# Tuning an antibody Fv against a CENP-V/GFA domain protein

The starting design is an antibody Fv, a heavy-chain (HC) variable domain paired with a light-chain (LC) one, set against a CENP-V/GFA domain-containing protein from Alphaproteobacteria. Every structure and binding effect here comes from prediction, not measurement.

Target sequence: MSTHHASCLCGSVHCDVEIDSPEIHCCHCKMCRRWGGGPAFVVTLAKAPQFSDASALKIYRSSEWAERLFCRHCGTSVLWRSLDGTFQALPVALLDDAPDLPFTTEVFIDDKPDYYTFAGTRTCLTGAQAIAAFTETPDKTPEA

Starting design: VH: QVQLVQSGAEVKKPGASVKVSCKASGYTFTRLVISWVRQAPGQGLEWMGVINHIGRTYYAQKLQGRVTMTTDTSTSTAYMELRSLRSDDTAVYYCARLIGLIRKVWGQGTTVTVSS VL: DIQMTQSPSSLSASVGDRVTITCRASEDVDNIVSWYQQKPGKAPKLLIYAASTLDTGVPSRFSGSGSGTDFTLTISSLQPEDFATYYCQQGWGFTTFGQGTKLEIK

Numbering runs sequentially along each chain, not by an antibody scheme. Binder residues carry HC or LC, and residues with neither belong to the target.

The Fv gathers around target Glu64, which hydrogen-bonds with HC Ser35, HC Trp47 and LC Thr95 and forms a salt bridge with HC Lys104. On one side, CDR-H2 meets Arg61, Glu67 and Leu83. On the other, CDR-H3 covers a hydrophobic patch of Trp65, Ile131 and Phe134. The light chain shares Ile131 and reaches out to Phe108, Lys30 and Met31.

Each step mutates the baseline, meaning the best design so far, and is judged against it.

## Step 1: HC T28H + HC N52Y + LC I32V

The thing to know about this trio is that it is predicted to weaken the interaction sharply. In the baseline, HC Asn52 rests against Leu83 and hydrogen-bonds to its backbone, LC Ile32 leans on Ile131, and HC Thr28 only grazes Glu143.

The mutant cannot be placed reliably, so its contacts are unknown. Tyrosine may be too large to keep the backbone bond, and valine may fall short of Ile131, but the effects cannot be separated. The baseline stays.

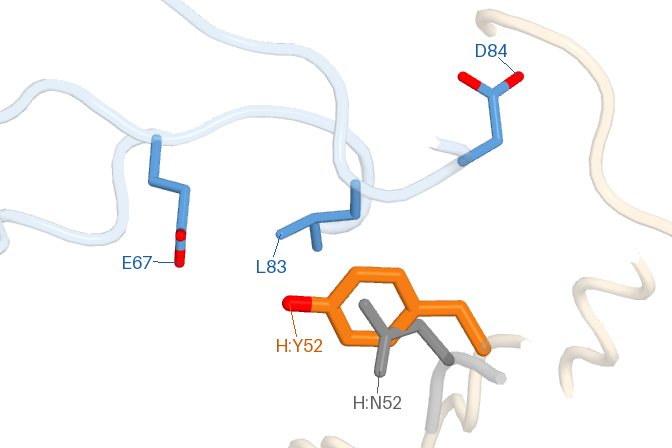
HC N52Y near target Glu67, Leu83 and Asp84, with the old side chain in gray, the new one in orange and target residues in blue. Each close-up shows one of several predicted models, with close polar atoms joined by dashes; the text counts only contacts that most of the models share.

## Step 2: LC D30E + LC T53Y

Compared with the baseline, the binder carrying this pair shows a large loss of predicted affinity. LC Asp30 sits against Phe108, close to the like charge of Asp111, while LC Thr53 just brushes Ala128. Both replacements are bigger, but with no trustworthy pose, the contacts do not explain the loss. The pair is dropped.

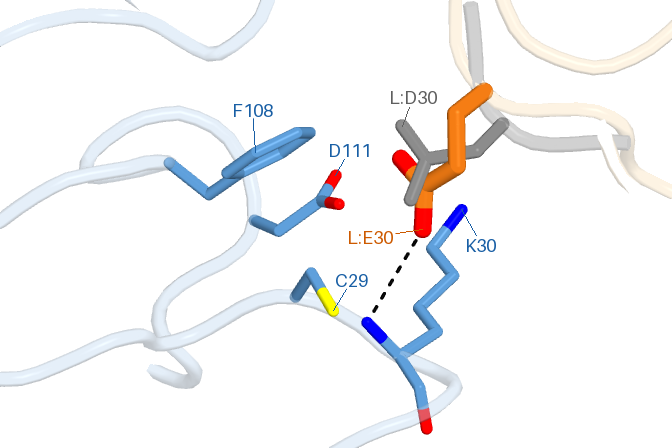
LC D30E beside target Cys29, Lys30, Phe108 and Asp111.

## Step 3: HC Y58H + HC L101I + LC D30G

This form of the binder is expected to grip the target far less tightly. HC Tyr58 lies against Arg61 and hydrogen-bonds to Glu67, HC Leu101 nestles against Trp65 and Phe134, and LC Asp30 touches Phe108.

No dependable placement emerges for the mutant. Shrinking a ring, moving a branch point and deleting a side chain could loosen several patches at once. Nothing carries forward.

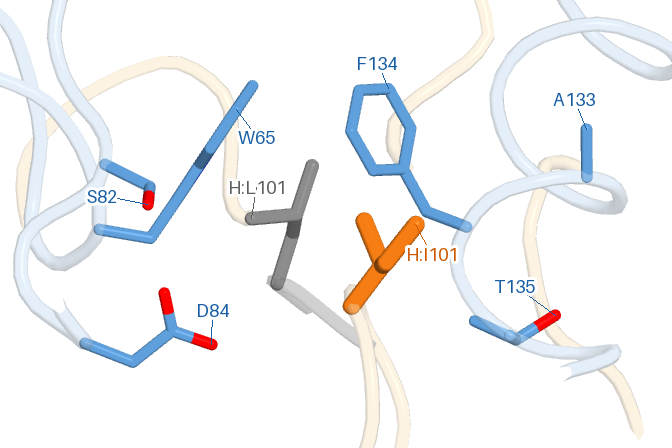
HC L101I, overlaid on the earlier design's pose, near target Trp65, Phe134 and Thr135.

## Step 4: HC V50Y + LC D30H

Taken as a pair, these mutations appear in the predictions to disfavor binding strongly. HC Val50 fits against Glu64 and Leu83 in the middle of the interface, where a tyrosine plausibly has too little room. That is only an inference, since the mutant's pose is uncertain and the LC Asp30 contact with Phe108 is also at stake. Both are discarded.

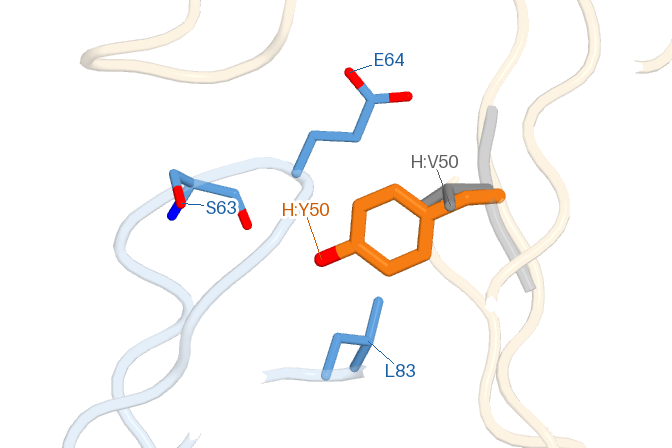
HC V50Y, overlaid on the earlier design's pose, with target Ser63, Glu64 and Leu83.

## Step 5: HC Y58H

Set against the baseline, this single substitution underperforms in predicted binding. Histidine still touches Arg61 but loses the tyrosine's packing and hydrogen bond with Glu67, probably because it cannot reach as far.

The effects spread. HC Ile102 leaves Trp65 and Ile131, and LC Gly91 loses its backbone hydrogen bond to Trp65. A new bond from the HC Thr57 backbone to Arg61 and contact between HC Leu101 and Ile131 apparently do not compensate. The tyrosine stays.

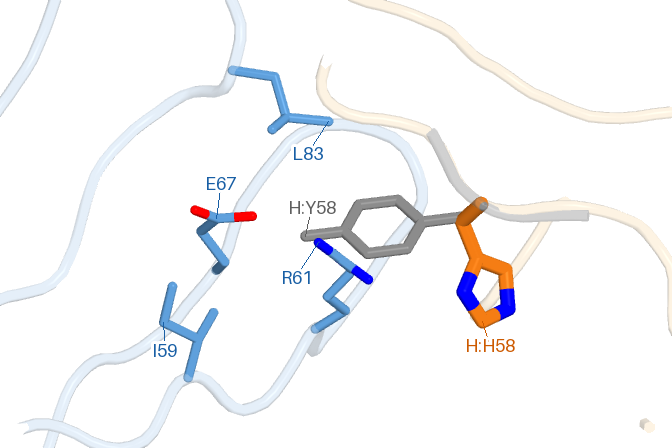
HC Y58H with target Ile59, Arg61, Glu67 and Leu83.

## Step 6: HC R56I + LC D30T + LC N31I

In terms of modelled binding, this set makes the binder far inferior to the baseline. HC Arg56 forms a salt bridge with Glu67, although it also sits near the positive Arg81. LC Asp30 meets Phe108, and LC Asn31 skims Phe108, Gly127, Ala128 and Ile131.

Isoleucine cannot form that salt bridge, which is one plausible cost, but the mutant offers no reliable pose to check. The set is left behind.

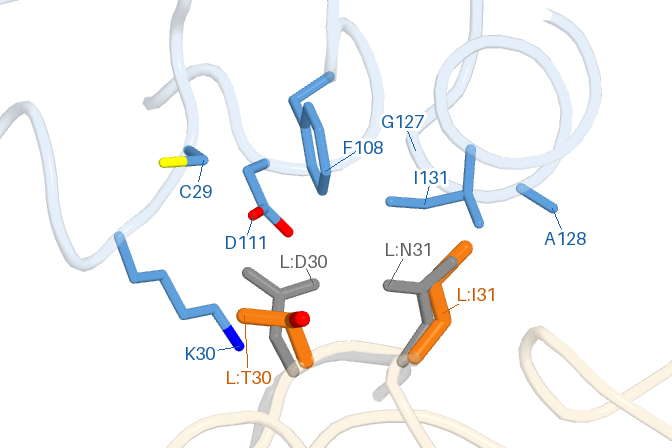
LC N31I and LC D30T, overlaid on the earlier design's pose, near target Lys30, Phe108, Asp111 and Ala128.

## Step 7: LC D30G + LC W92F

The main point about this pair is that it greatly weakens the predicted interaction. LC Phe92 keeps the tryptophan's contacts with Lys30 and Met31, but LC Gly30 gives up Phe108 and finds no stable partner. The Fv shifts, and LC Ala50 comes away from Ile131.

A side chain at LC position 30 may help brace the loop, though the smaller ring could contribute to the shift too. The baseline holds.

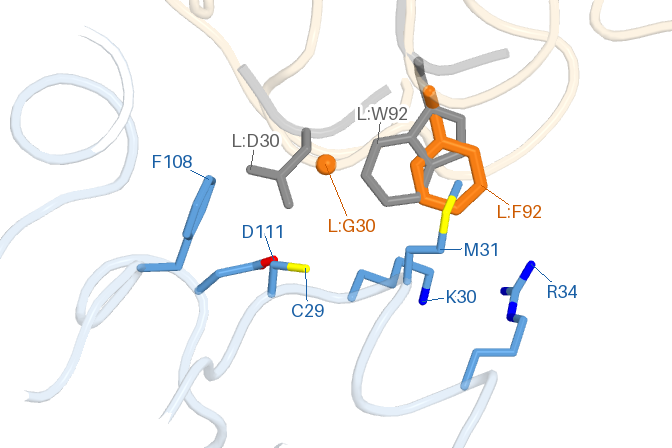
LC W92F and LC D30G with target Lys30, Met31, Phe108 and Asp111.

## Step 8: HC Y58R + LC D30E + LC W92F

Relative to the baseline, this variant shows a steep drop in computed affinity. Its placement is unresolved, leaving only the old contacts as a guide. Arginine replaces the HC tyrosine that bonds to Glu67 and could bring a positive charge up against Arg61. The LC mutations alter the residues facing Phe108, Lys30 and Met31, so the blame may be shared. None is kept.

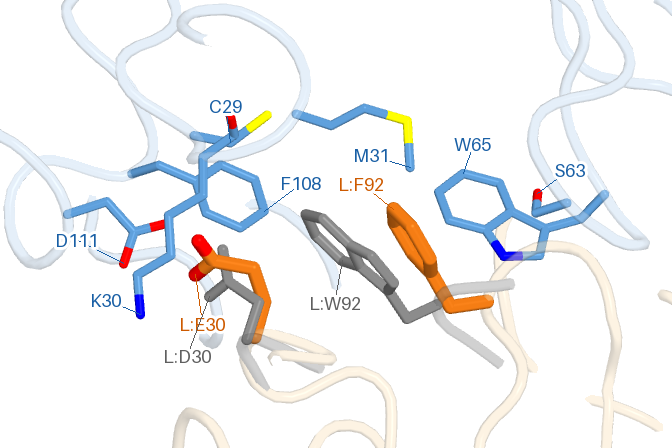
LC W92F and LC D30E, overlaid on the earlier design's pose, near target Lys30, Met31, Trp65 and Phe108.

## Step 9: HC L101I + LC D30N + LC F94Y

This version is predicted to hold the target much less tightly. The original residues all make close contacts: HC Leu101 with Trp65 and Phe134, LC Asp30 with Phe108, and LC Phe94 with Arg61 and Ser63.

Each swap looks conservative, and asparagine even removes a negative charge near Asp111. Yet no convincing pose results, and the cause remains open. The starting design is still the baseline.

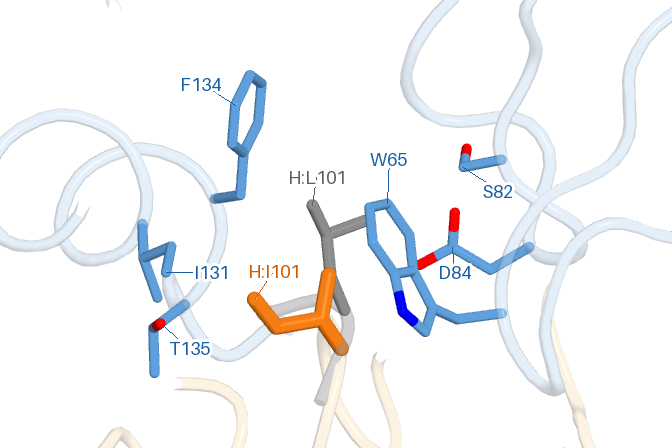
HC L101I among target Trp65, Ile131, Phe134 and Thr135.

## Step 10: LC D30E + LC I32F + LC T53Y

Taken together, these mutations appear to favor binding in the model. Where LC Ile32 met only Ile131, the phenylalanine spans Trp65, Phe108 and Ile131. LC Glu30 keeps Phe108, extends to Cys29, Lys30 and the like-charged Asp111, and hydrogen-bonds to the Lys30 backbone. LC Tyr53 turns a glancing touch on Ala128 into packing along Ala128, Gln129 and Ala132.

CDR-H3 adjusts too. The HC Gly100 backbone bonds to Asp84, HC Leu101 gains Ile131, HC Ile102 trades Trp65 and Ile131 for Thr135, and HC Lys104 loses its salt bridge to Glu64.

This variant differs from step 2 only by LC I32F, so the phenylalanine makes the difference in this background. Its ring probably fills a hydrophobic gap, letting the other side chains settle. All three mutations enter the baseline.

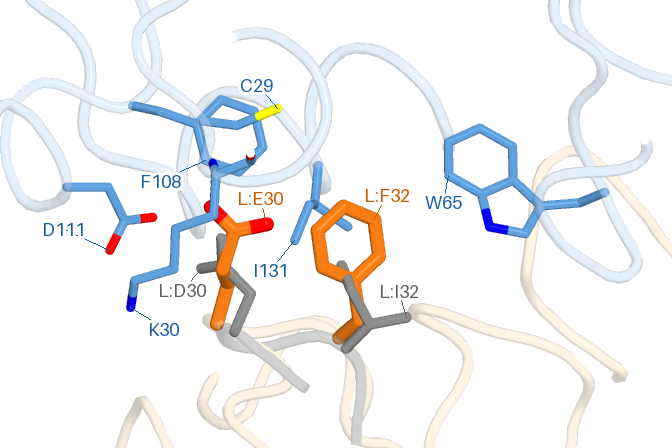
LC D30E and LC I32F with target Lys30, Trp65, Phe108, Asp111 and Ile131.

## Step 11: LC N31S + LC W92Y

This substitution set outperforms the new baseline in predicted binding. LC Tyr92 lies against Met31 as the tryptophan did and adds a hydrogen bond to its backbone. LC Ser31 keeps the asparagine's contact with Ala128 but lets go of Gly127. Elsewhere, LC Ala50 gains Ala132, and LC Asp28 comes near the like charge of Asp111.

A ring that both packs and hydrogen-bonds is an appealing explanation, but neither mutation is tested alone. Both carry forward.

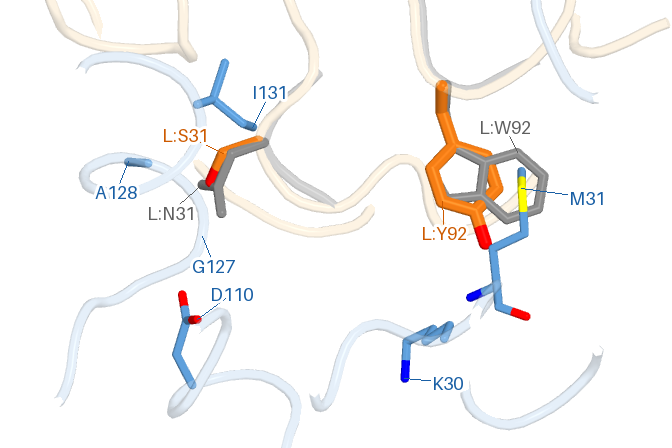
LC W92Y and LC N31S near target Lys30, Met31, Gly127 and Ala128.

## Step 12: HC I54E + HC Y58H + LC G91L

For binding the target, this combination is expected to be inferior to the baseline. HC position 54 makes no lasting contact before or after, and LC Leu91 preserves the glycine's backbone bond to Trp65.

The clearest change is at HC position 58, where histidine gives up Glu67 and Leu83 and hardly reaches Arg61. HC Arg56 also leaves Leu83 and approaches the positive Arg61. Given step 5, HC Y58H is the likeliest cause. The set is dropped.

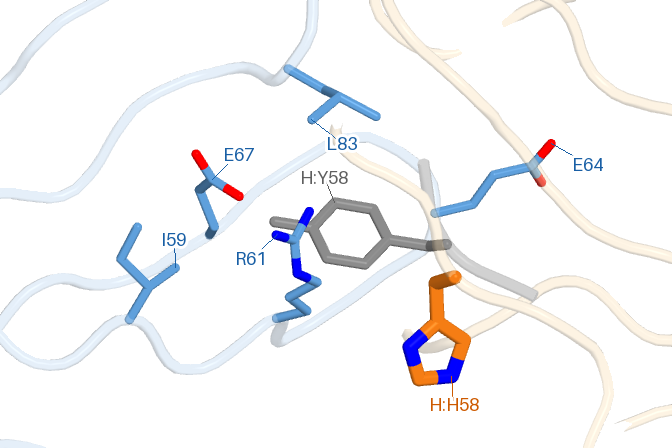
HC Y58H beside target Arg61, Glu64, Glu67 and Leu83.

## Step 13: HC V50N

The thing to know about HC V50N is that it weakens the modelled interaction. Valine's packing against Glu64 and Leu83 gives way to hydrogen bonds with the Glu64 side chain and backbone, and LC Gly93 adds a backbone-to-backbone bond to the same residue.

In exchange, Glu64 loses its bond with HC Ser35 and its contact with HC Leu98, and LC Tyr92 loses its bond to Met31. The asparagine seems to compete with an existing network while sacrificing hydrophobic contact. Valine stays.

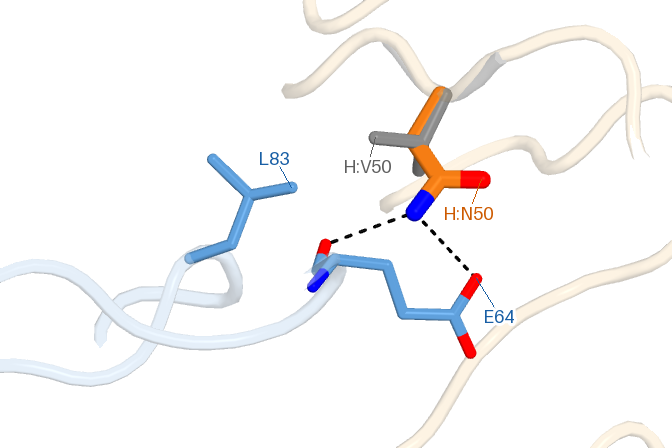
HC V50N with target Glu64 and Leu83.

## Step 14: HC G100H

Compared with the baseline, the binder carrying HC G100H shows a gain in predicted affinity. Glycine offers only a backbone hydrogen bond to Asp84. Histidine keeps it, adds hydrogen bonds to Asp84, Thr86 and the Thr137 backbone, and settles against Thr86, Phe134 and Thr135. HC Arg31 also picks up Gly85, and LC Tyr49 picks up Glu136.

A flat ring that can donate and accept hydrogen bonds seems well suited to this partly polar site. The mutation joins the baseline.

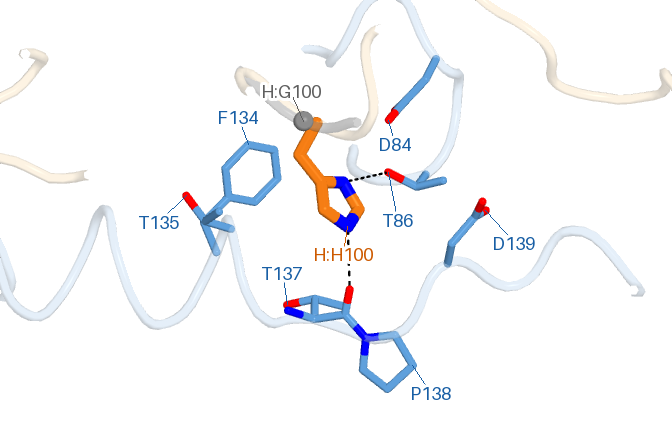
HC G100H among target Asp84, Thr86, Phe134, Thr135 and Thr137.

## Step 15: HC Y58F + LC S31T + LC F94G

This form is computed to grip the target far less tightly. HC Phe58, lacking the hydroxyl, leaves Glu67 and Leu83 and lies against Arg61, Ser63 and Glu64. LC Phe94 covered that very surface, whereas LC Gly94 only skims Ser62 through Glu64.

LC Thr31 keeps the serine's Ala128 contact and adds a bond to that residue's backbone, but LC Tyr49 loses its packing with Glu136 and LC Ala50 leaves Ala132. The missing ring and hydroxyl are both plausible causes. The baseline is unchanged.

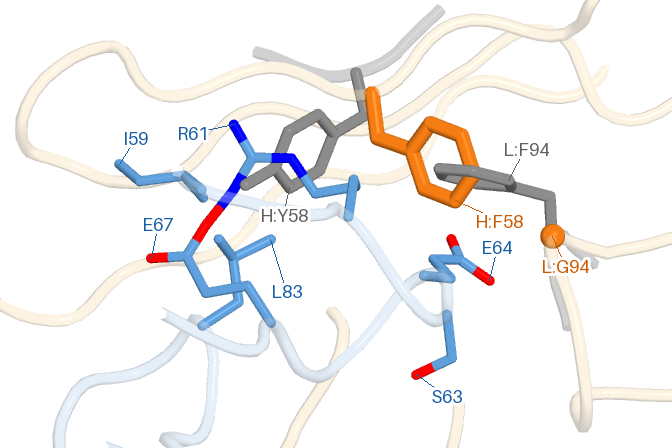
HC Y58F and LC F94G with target Arg61, Ser63, Glu64, Glu67 and Leu83.

## The resulting design

The best design is the one from step 14, carrying HC G100H + LC D30E + LC N31S + LC I32F + LC T53Y + LC W92Y. It is predicted to bind far better than the start, and its interface is modelled with confidence.

Final sequence: VH: QVQLVQSGAEVKKPGASVKVSCKASGYTFTRLVISWVRQAPGQGLEWMGVINHIGRTYYAQKLQGRVTMTTDTSTSTAYMELRSLRSDDTAVYYCARLIHLIRKVWGQGTTVTVSS VL: DIQMTQSPSSLSASVGDRVTITCRASEDVESFVSWYQQKPGKAPKLLIYAASYLDTGVPSRFSGSGSGTDFTLTISSLQPEDFATYYCQQGYGFTTFGQGTKLEIK

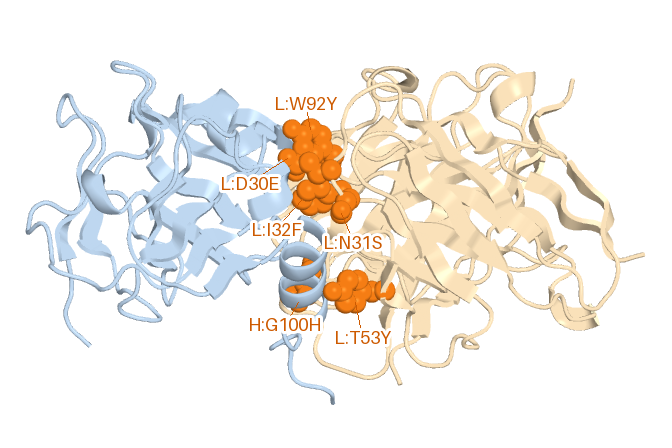
The whole final complex, with the target in pale blue, the binder in pale orange and side chains that differ from the start as orange spheres.

## What this target wants from a binder

The predictions favor an undisturbed network around Glu64: hydrogen bonds from HC Ser35, HC Trp47 and LC Thr95, and a small hydrophobic valine at HC position 50. In the final design, HC Arg103 supplies the salt bridge. Nearby, they favor HC Tyr58 and HC Arg56 facing Glu67, HC Asn52 at the Leu83 backbone, and the LC Phe94 ring over Arg61 and Ser63.

The hydrophobic patch around Trp65 and Ile131 is best served by phenylalanine at LC position 32, alongside HC Leu101. The more polar site by Asp84 and Thr86 suits histidine at HC position 100. These two substitutions have the most direct support. LC Glu30 and LC Tyr92, which reach the backbone of Lys30 and Met31, and LC Ser31 and LC Tyr53, which lie along the Ala128 helix, are favored only as parts of combinations.

The predictions argue against histidine at HC position 58 and asparagine at HC position 50. With less certainty, since other mutations came along, they also discourage other replacements of HC Tyr58, bulk at HC position 50, and glycine at LC positions 30 or 94. Overall, they favor side chains that add packing and hydrogen bonds while leaving the hydrogen bonds to Glu64 and Glu67 in place.